# Mutating a minibinder against an archaeal glucosamine-phosphate N-acetyltransferase

The target is glucosamine-phosphate N-acetyltransferase from Archaea.

Target sequence: MIIMSEIIIREIEENDLENGFLESLDFLRKASNIDRVKAREILKKIINDLNHIIHVAIDDNKIVGSTTLLIEQKFIHEGGLVGHIEDVVVRKDYEGKGVGMKLIRSLLACAEEKNCYKTILDCKDDVKPFYEKIGFHEESNGMRYDHN

Starting binder sequence: MRQIVILVPVVARDAGEVERLLRRIRRDVAPVKAPEDSLSIVSEFAGPAEGGGGIFNIDVDIASRDRRRGDAMAARVRAAFARAEREQRRRAQ

Predicted structure:
Amino acid sequence: MIIMSEIIIREIEENDLENGFLESLDFLRKASNIDRVKAREILKKIINDLNHIIHVAIDDNKIVGSTTLLIEQKFIHEGGLVGHIEDVVVRKDYEGKGVGMKLIRSLLACAEEKNCYKTILDCKDDVKPFYEKIGFHEESNGMRYDHN
Amino acid sequence: MRQIVILVPVVARDAGEVERLLRRIRRDVAPVKAPEDSLSIVSEFAGPAEGGGGIFNIDVDIASRDRRRGDAMAARVRAAFARAEREQRRRAQ
Repeated sequence: MIIMSEIIIREIEENDLENGFLESLDFLRKASNIDRVKAREILKKIINDLNHIIHVAIDDNKIVGSTTLLIEQKFIHEGGLVGHIEDVVVRKDYEGKGVGMKLIRSLLACAEEKNCYKTILDCKDDVKPFYEKIGFHEESNGMRYDHN
Repeated sequence: MRQIVILVPVVARDAGEVERLLRRIRRDVAPVKAPEDSLSIVSEFAGPAEGGGGIFNIDVDIASRDRRRGDAMAARVRAAFARAEREQRRRAQ
């Protein structure tokens, strides 16, 4: 008997609000209590922004992970582009199955296709080996200012 | 771009049986794959199986910009695994 898992990785679609996208973000930080009219407006803006790409991982029609690529236009590097990876979340029972790695690699492929000269992210020390396995290297310090 | 990942743990006598399965999958997918599409198949030994042989984790990664081609490739992969399972059941009888 073969037990098969089929995971789809693709760009987010509007209907993903109906398929648990906000609930999946709760694994990172509470997101699912937002007003749904507001959530749809936000998602429409994101989908229409060519420099804001969200990929989702789907198993059995439920979102089990997601992450975001933001593309930043610069003047340096002759008008170069920099990718920023944000909001990496994978459902706990899918950790260790390579979902996170496949999500990150799918966005790196997008960044490469758009001719980004680098893609950067911030992470805590305990997940650094995960990103190093993908090909990231440590470069500098993350700094945070709170606008409370 | 649409990416389809198919994860299948299989029980096989040895790595040779797995390699024959992987070659079959590639052959079955080839007629519906375009040159710009990607098909990556990796197997990893995961440990001995109860009753002999081994458990192999097979990771099939499909990428295509054409949704219909991607779905067609995935269907061919699923069919190949289902066929292999039927053949194994017959040999066990």

Every structure and every effect on binding described here comes from computation, not experiment.

## 1. R2A+L7Y

In the binder's first strand, R2 rests on target I8, near the like-charged R10, and L7 forms a backbone hydrogen bond with target S5. The mutant comes out far behind in the prediction. It cannot be placed reliably on the target, so contacts cannot show which mutation is responsible.

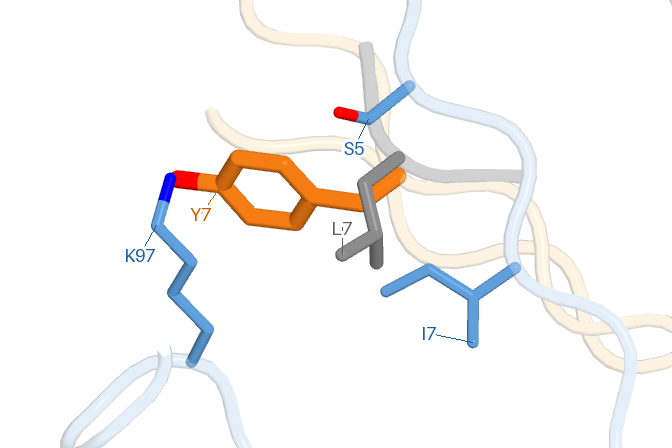
L7Y laid onto the parent's pose, with the old side chain in gray, the new one in orange and target S5, I7 and K97 in blue. In every panel, a dashed line is a polar contact in that particular model; the text follows the consensus of the predictions, so the two can differ.

## 2. R2P

Proline replaces binder R2, beside target I8 and R10. Predicted affinity holds about level, and the parent sequence stays. P2 only grazes target I9 and R10; relief from charge repulsion may offset the lost packing.

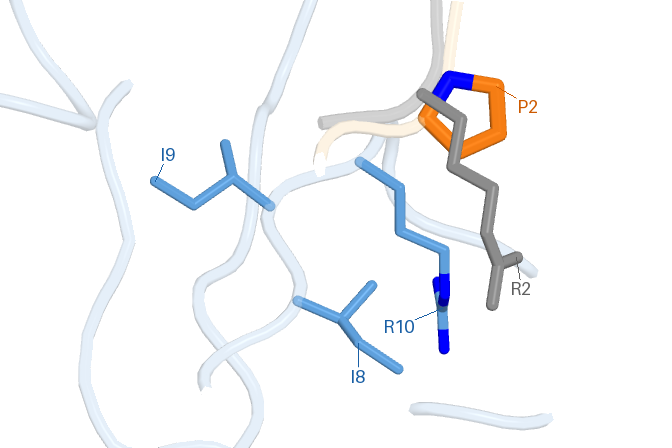
R2P beside target I8, I9 and R10.

## 3. V5H

Binder V5, in the first strand, pairs its backbone with target I7 and lies against I7 and K102. The mutant roughly ties in the prediction and is not kept.

The binder shifts, however. H5 pairs with target I9 and touches I9 and S106, while binder L7 takes over the pairing with target I7. This change of register, meaning which residues face each other across the strands, does not appear sufficient for a gain.

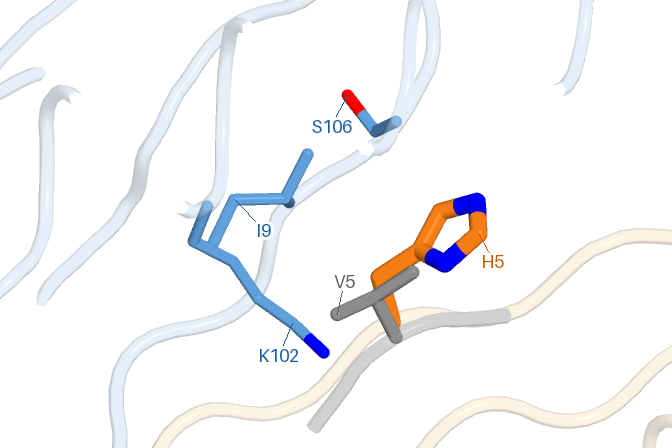
V5H with target I9, K102 and S106, the old binder laid onto the new pose.

## 4. V5I

The same valine, against target I7 and K102, grows by one carbon. Predicted affinity rises sharply, and this mutant becomes the parent sequence.

I5 pairs with target I9 and contacts I9 and S106. Backbone bonds also join binder L7 to target I7 and binder P9 to target M4. Hydrophobic, beta-branched isoleucine favors strands and plausibly supports this register better than histidine does.

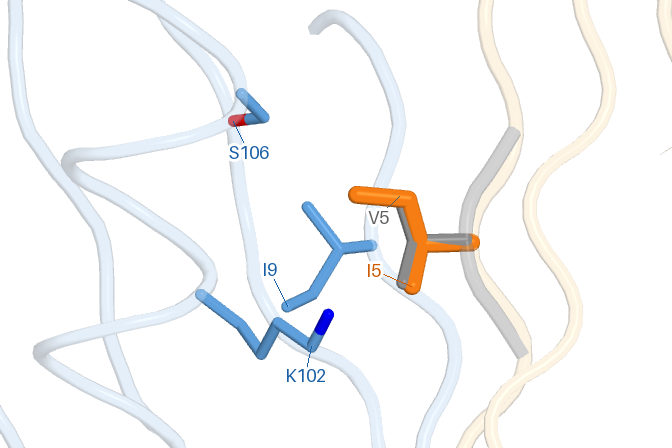
V5I with target I9, K102 and S106, the old binder laid onto the new pose.

## 5. L7T

Binder L7 now pairs with target I7 and leans on K102. With threonine there, predicted affinity falls steeply. T7 hardly reaches target S5, the binder moves, and I5 loses its backbone bond to target I9. A short, polar side chain probably cannot replace leucine against the hydrocarbon stem of the lysine.

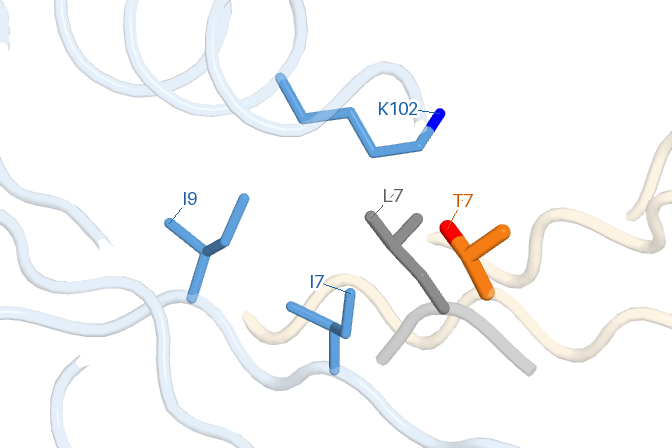
L7T near target I7, I9 and K102.

## 6. R2N+E17S

In the parent sequence, R2 forms a salt bridge with target E13, though still close to R10. E17, in the binder's first helix, touches target M1 and hydrogen-bonds to its backbone. The prediction puts this mutant far behind.

N2 only brushes target I9 and R10, S17 has no stable partner, and the strand slips out of register. Losing either polar anchor could contribute.

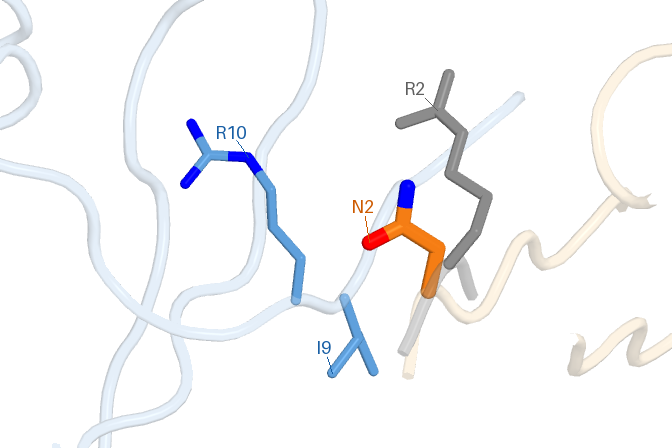
R2N with target I9 and R10, the old binder laid onto the new pose.

## 7. M1A+Q3M

The binder's N-terminal M1 touches target E113, and its first-strand Q3 touches target S106. Predicted affinity is essentially unchanged, so the parent sequence stands.

A1 makes little contact. The strand returns to its starting register, with M3 pairing with target I9 and binder I5 with target I7. Methionine's packing against I9 may compensate for what is lost.

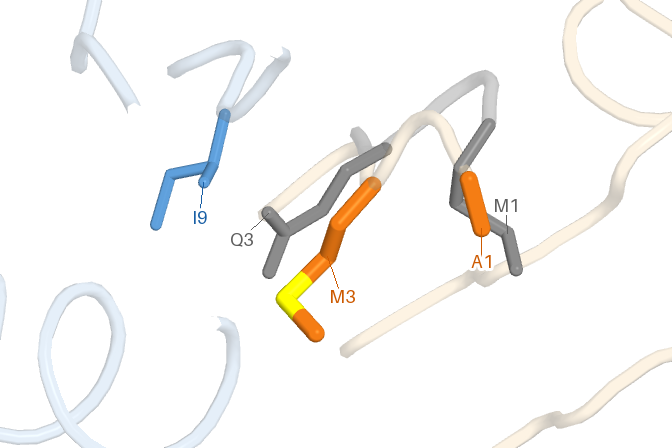
M1A+Q3M with target I9, the old binder laid onto the new pose.

## 8. V18L

V18, in the binder's first helix, has only glancing contact with target M1. The leucine mutant comes out far behind in the prediction. L18 makes no lasting target contact, and binder I5 and L7 lose their backbone bonds to target I9 and I7. Local contacts do not explain this; leucine may disturb the binder's own packing.

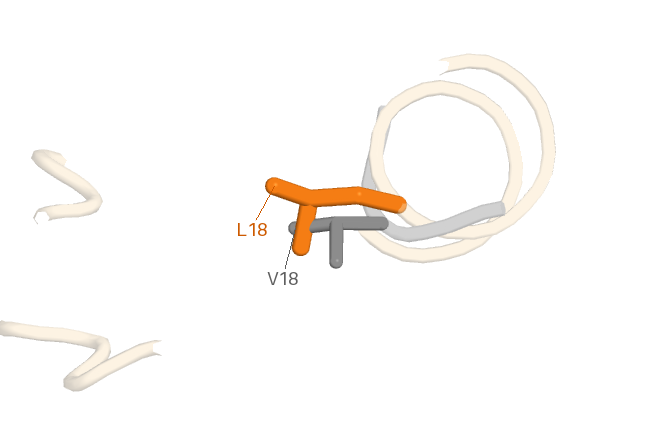
V18L, the old binder laid onto the new pose, with no target residue close enough to draw.

## 9. M1I

Isoleucine replaces binder M1, which lies against target E113. Predicted affinity falls. I1 touches the same glutamate, so the contacts offer no clear reason.

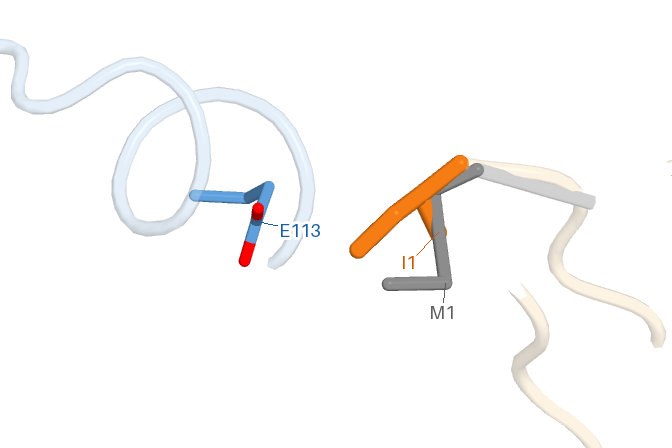
M1I beside target E113.

## 10. I5W

Binder I5, against target I9 and S106, becomes the largest aromatic residue. The result is a large fall in predicted affinity.

W5 keeps those contacts and also reaches target H55, K102 and C110, but binder R65 loses its salt bridge to target E113, and binder E85 leaves target I3. The bulky ring probably strains the fit elsewhere: touching more of the target need not help.

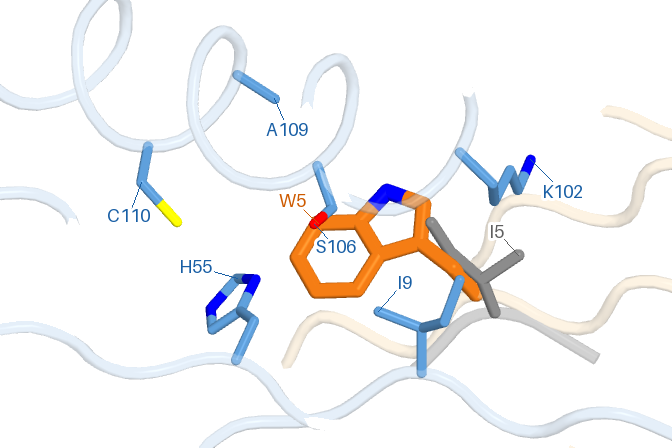
I5W among target I9, H55, K102, S106, A109 and C110.

## 11. Q3I+I5V

Binder Q3 touches target S106, while I5 contacts target I9 and S106. This mutant comes out ahead in the prediction and becomes the parent sequence.

Binder I3 settles against A109 and C110 on the target helix, and V5 keeps the backbone bond and packing with target I9. Binder E17 loses its hydrogen bond to target M1. Alanine and cysteine offer a nonpolar surface that likely suits isoleucine better than glutamine, although this comparison alone does not separate the mutations.

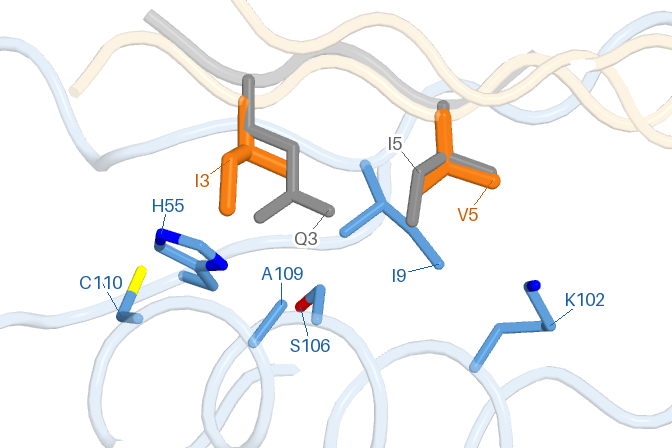
Q3I+I5V with target I9, H55, K102, S106, A109 and C110.

## 12. R2A

Binder R2, salt-bridged to target E13, is trimmed to alanine. Predicted affinity falls sharply. A2 only skims target I8, I9 and R10, and farther along the strand binder V8, P9 and V11 lose packing contacts.

The bridge probably helps hold the whole strand in place. It is absent from the starting design, which could explain why R2P is tolerated there.

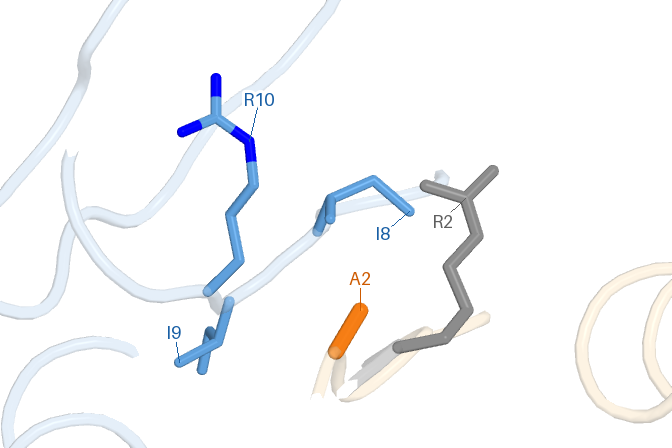
R2A with target I8, I9 and R10, the old binder laid onto the new pose.

## 13. M1N+E17L

Binder M1 rests on target E113, and binder E17 on target M1. The pair of mutations comes out behind in the prediction. N1 has only faint contacts and L17 no steady ones, while binder V11, A12 and A84 lose their packing on the target's N-terminus. That loosening may explain the decline, but neither mutation can be singled out.

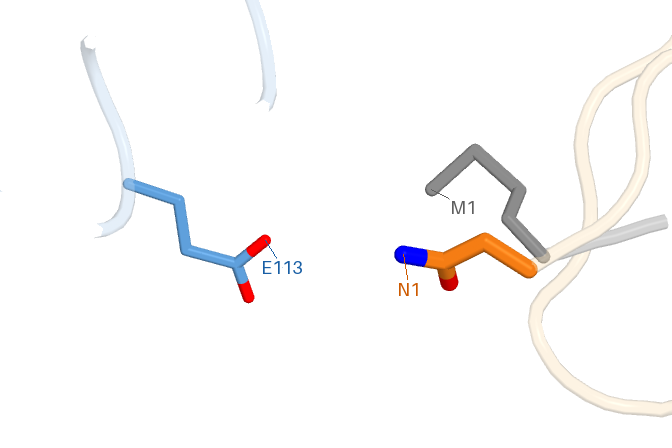
M1N with target E113, the old binder laid onto the new pose.

## 14. R65Y

R65, in a binder loop, forms a salt bridge with target E113. With tyrosine in its place, predicted affinity falls. Y65 finds no stable partner, and the binder shifts, separating its R2 from target E13 and its I3 from target A109. The charge pair seems to steady the pose in a way a neutral ring cannot.

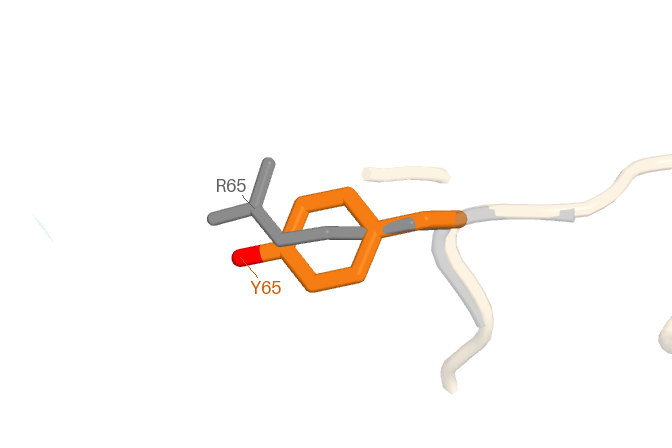
R65Y, the old binder laid onto the new pose, with no target residue near enough to draw.

## 15. P9R

P9, in the binder's first strand, lies against target M4 and shares a backbone bond with it. The prediction shows no real change, and the mutation is not carried forward. R9 bonds to the backbone of target I3, and in the shifted pose binder I3 pairs with target I9. These contacts may balance the losses, which include binder R2's salt bridge.

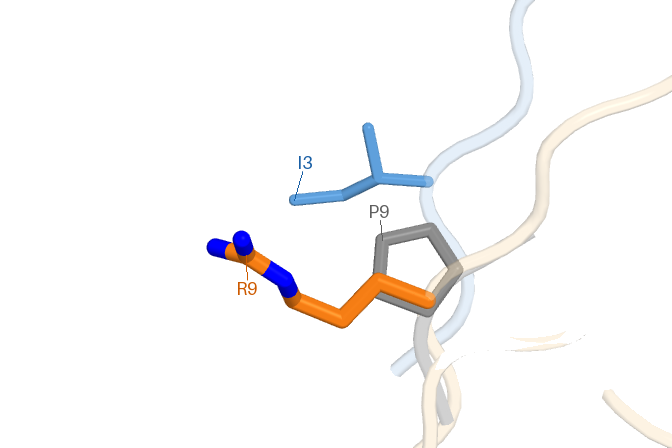
P9R with target I3, the old binder laid onto the new pose.

## 16. M1R+L7Y

Binder M1 touches target E113; L7 pairs with target I7 and nestles against I7 and K102. This mutant lands far behind in the prediction.

R1 gains a salt bridge to target E113, but Y7 pairs with target S5, and binder I3 leaves target A109 and C110. Tyrosine may fit poorly in leucine's place, as mutant 1 also suggests, though it is never tested alone.

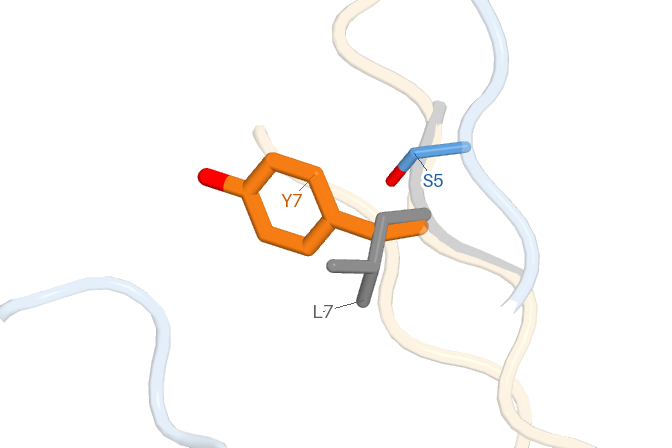
L7Y with target S5, the old binder laid onto the new pose.

## 17. L7D+P9I

Both binder positions make backbone bonds, L7 with target I7 and P9 with target M4. Predicted affinity falls a long way. D7 and I9 pair instead with target S5 and I3, and binder R2 loses target E13 and approaches the like-charged R10. Aspartate is a poor strand former and a plausible cause, but P9I may contribute.

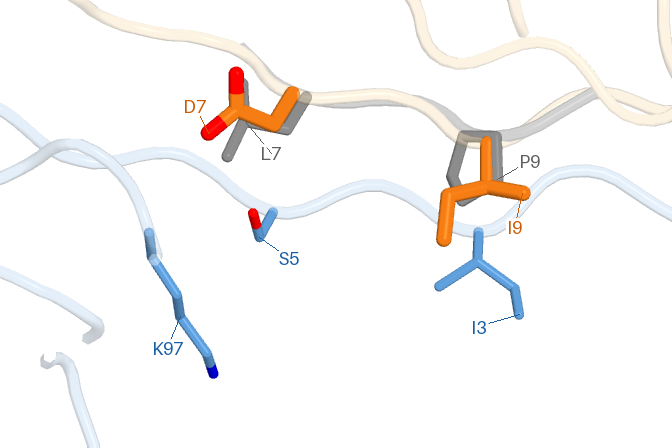
L7D+P9I with target I3, S5 and K97, the old binder laid onto the new pose.

## 18. I4L+D61I

Binder I4, in the first strand, only grazes target I8 and I9, and D61, in the third, has no consistent target contact. The mutant comes out far behind in the prediction.

L4 and I61 remain similarly detached, while packing around the target's N-terminus rearranges. Direct contacts do not account for so large a loss; an effect on the binder's own sheet is possible.

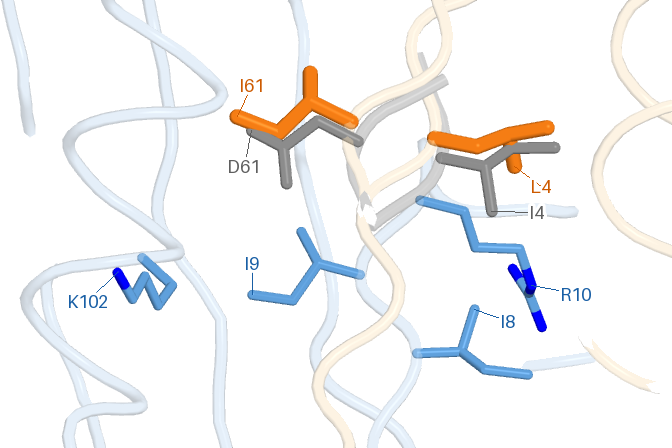
I4L+D61I with target I8, I9, R10 and K102.

## The best design

Mutant 11 ranks highest: MRIIVILVPVVARDAGEVERLLRRIRRDVAPVKAPEDSLSIVSEFAGPAEGGGGIFNIDVDIASRDRRRGDAMAARVRAAFARAEREQRRRAQ

It comes out far ahead of the start in the prediction, with a confidently modelled interface. Because position 5 returns to valine, Q3I is the only net mutation and accounts for that predicted gain.

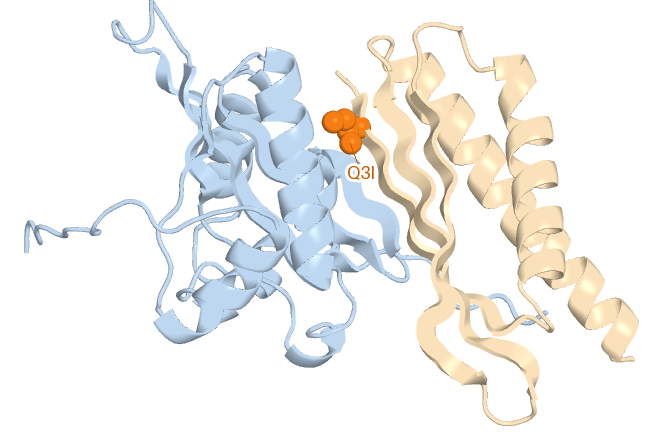
The whole final complex, with the target in pale blue, the binder in pale orange and the Q3I side chain as orange spheres.

## What this target wants from a binder

The predictions favor a strand running along the target's N-terminal segment, with binder positions 5, 7, 9 and 11 making backbone bonds to target I9, I7, M4 and I2. They favor moderately sized hydrophobic side chains on that strand: isoleucine at 3 against target A109 and C110, valine or isoleucine at 5 against target I9, and leucine at 7 against target I7 and K102.

Around this core, they favor arginine at binder positions 2 and 65, facing target E13 and E113, and methionine over isoleucine at 1. The model also shows salt bridges from binder D59, R67 and R78 to target K102, E13 and E6, and binder helices covering target M1 and I3, though no mutant isolates their value.

The predictions argue against tryptophan at binder position 5, threonine at 7 and, less certainly, aspartate or tyrosine at 7. They also counsel keeping the salt bridges at 2 and 65, and taking care at positions such as 18, where even a conservative mutation with little target contact can sharply lower predicted affinity.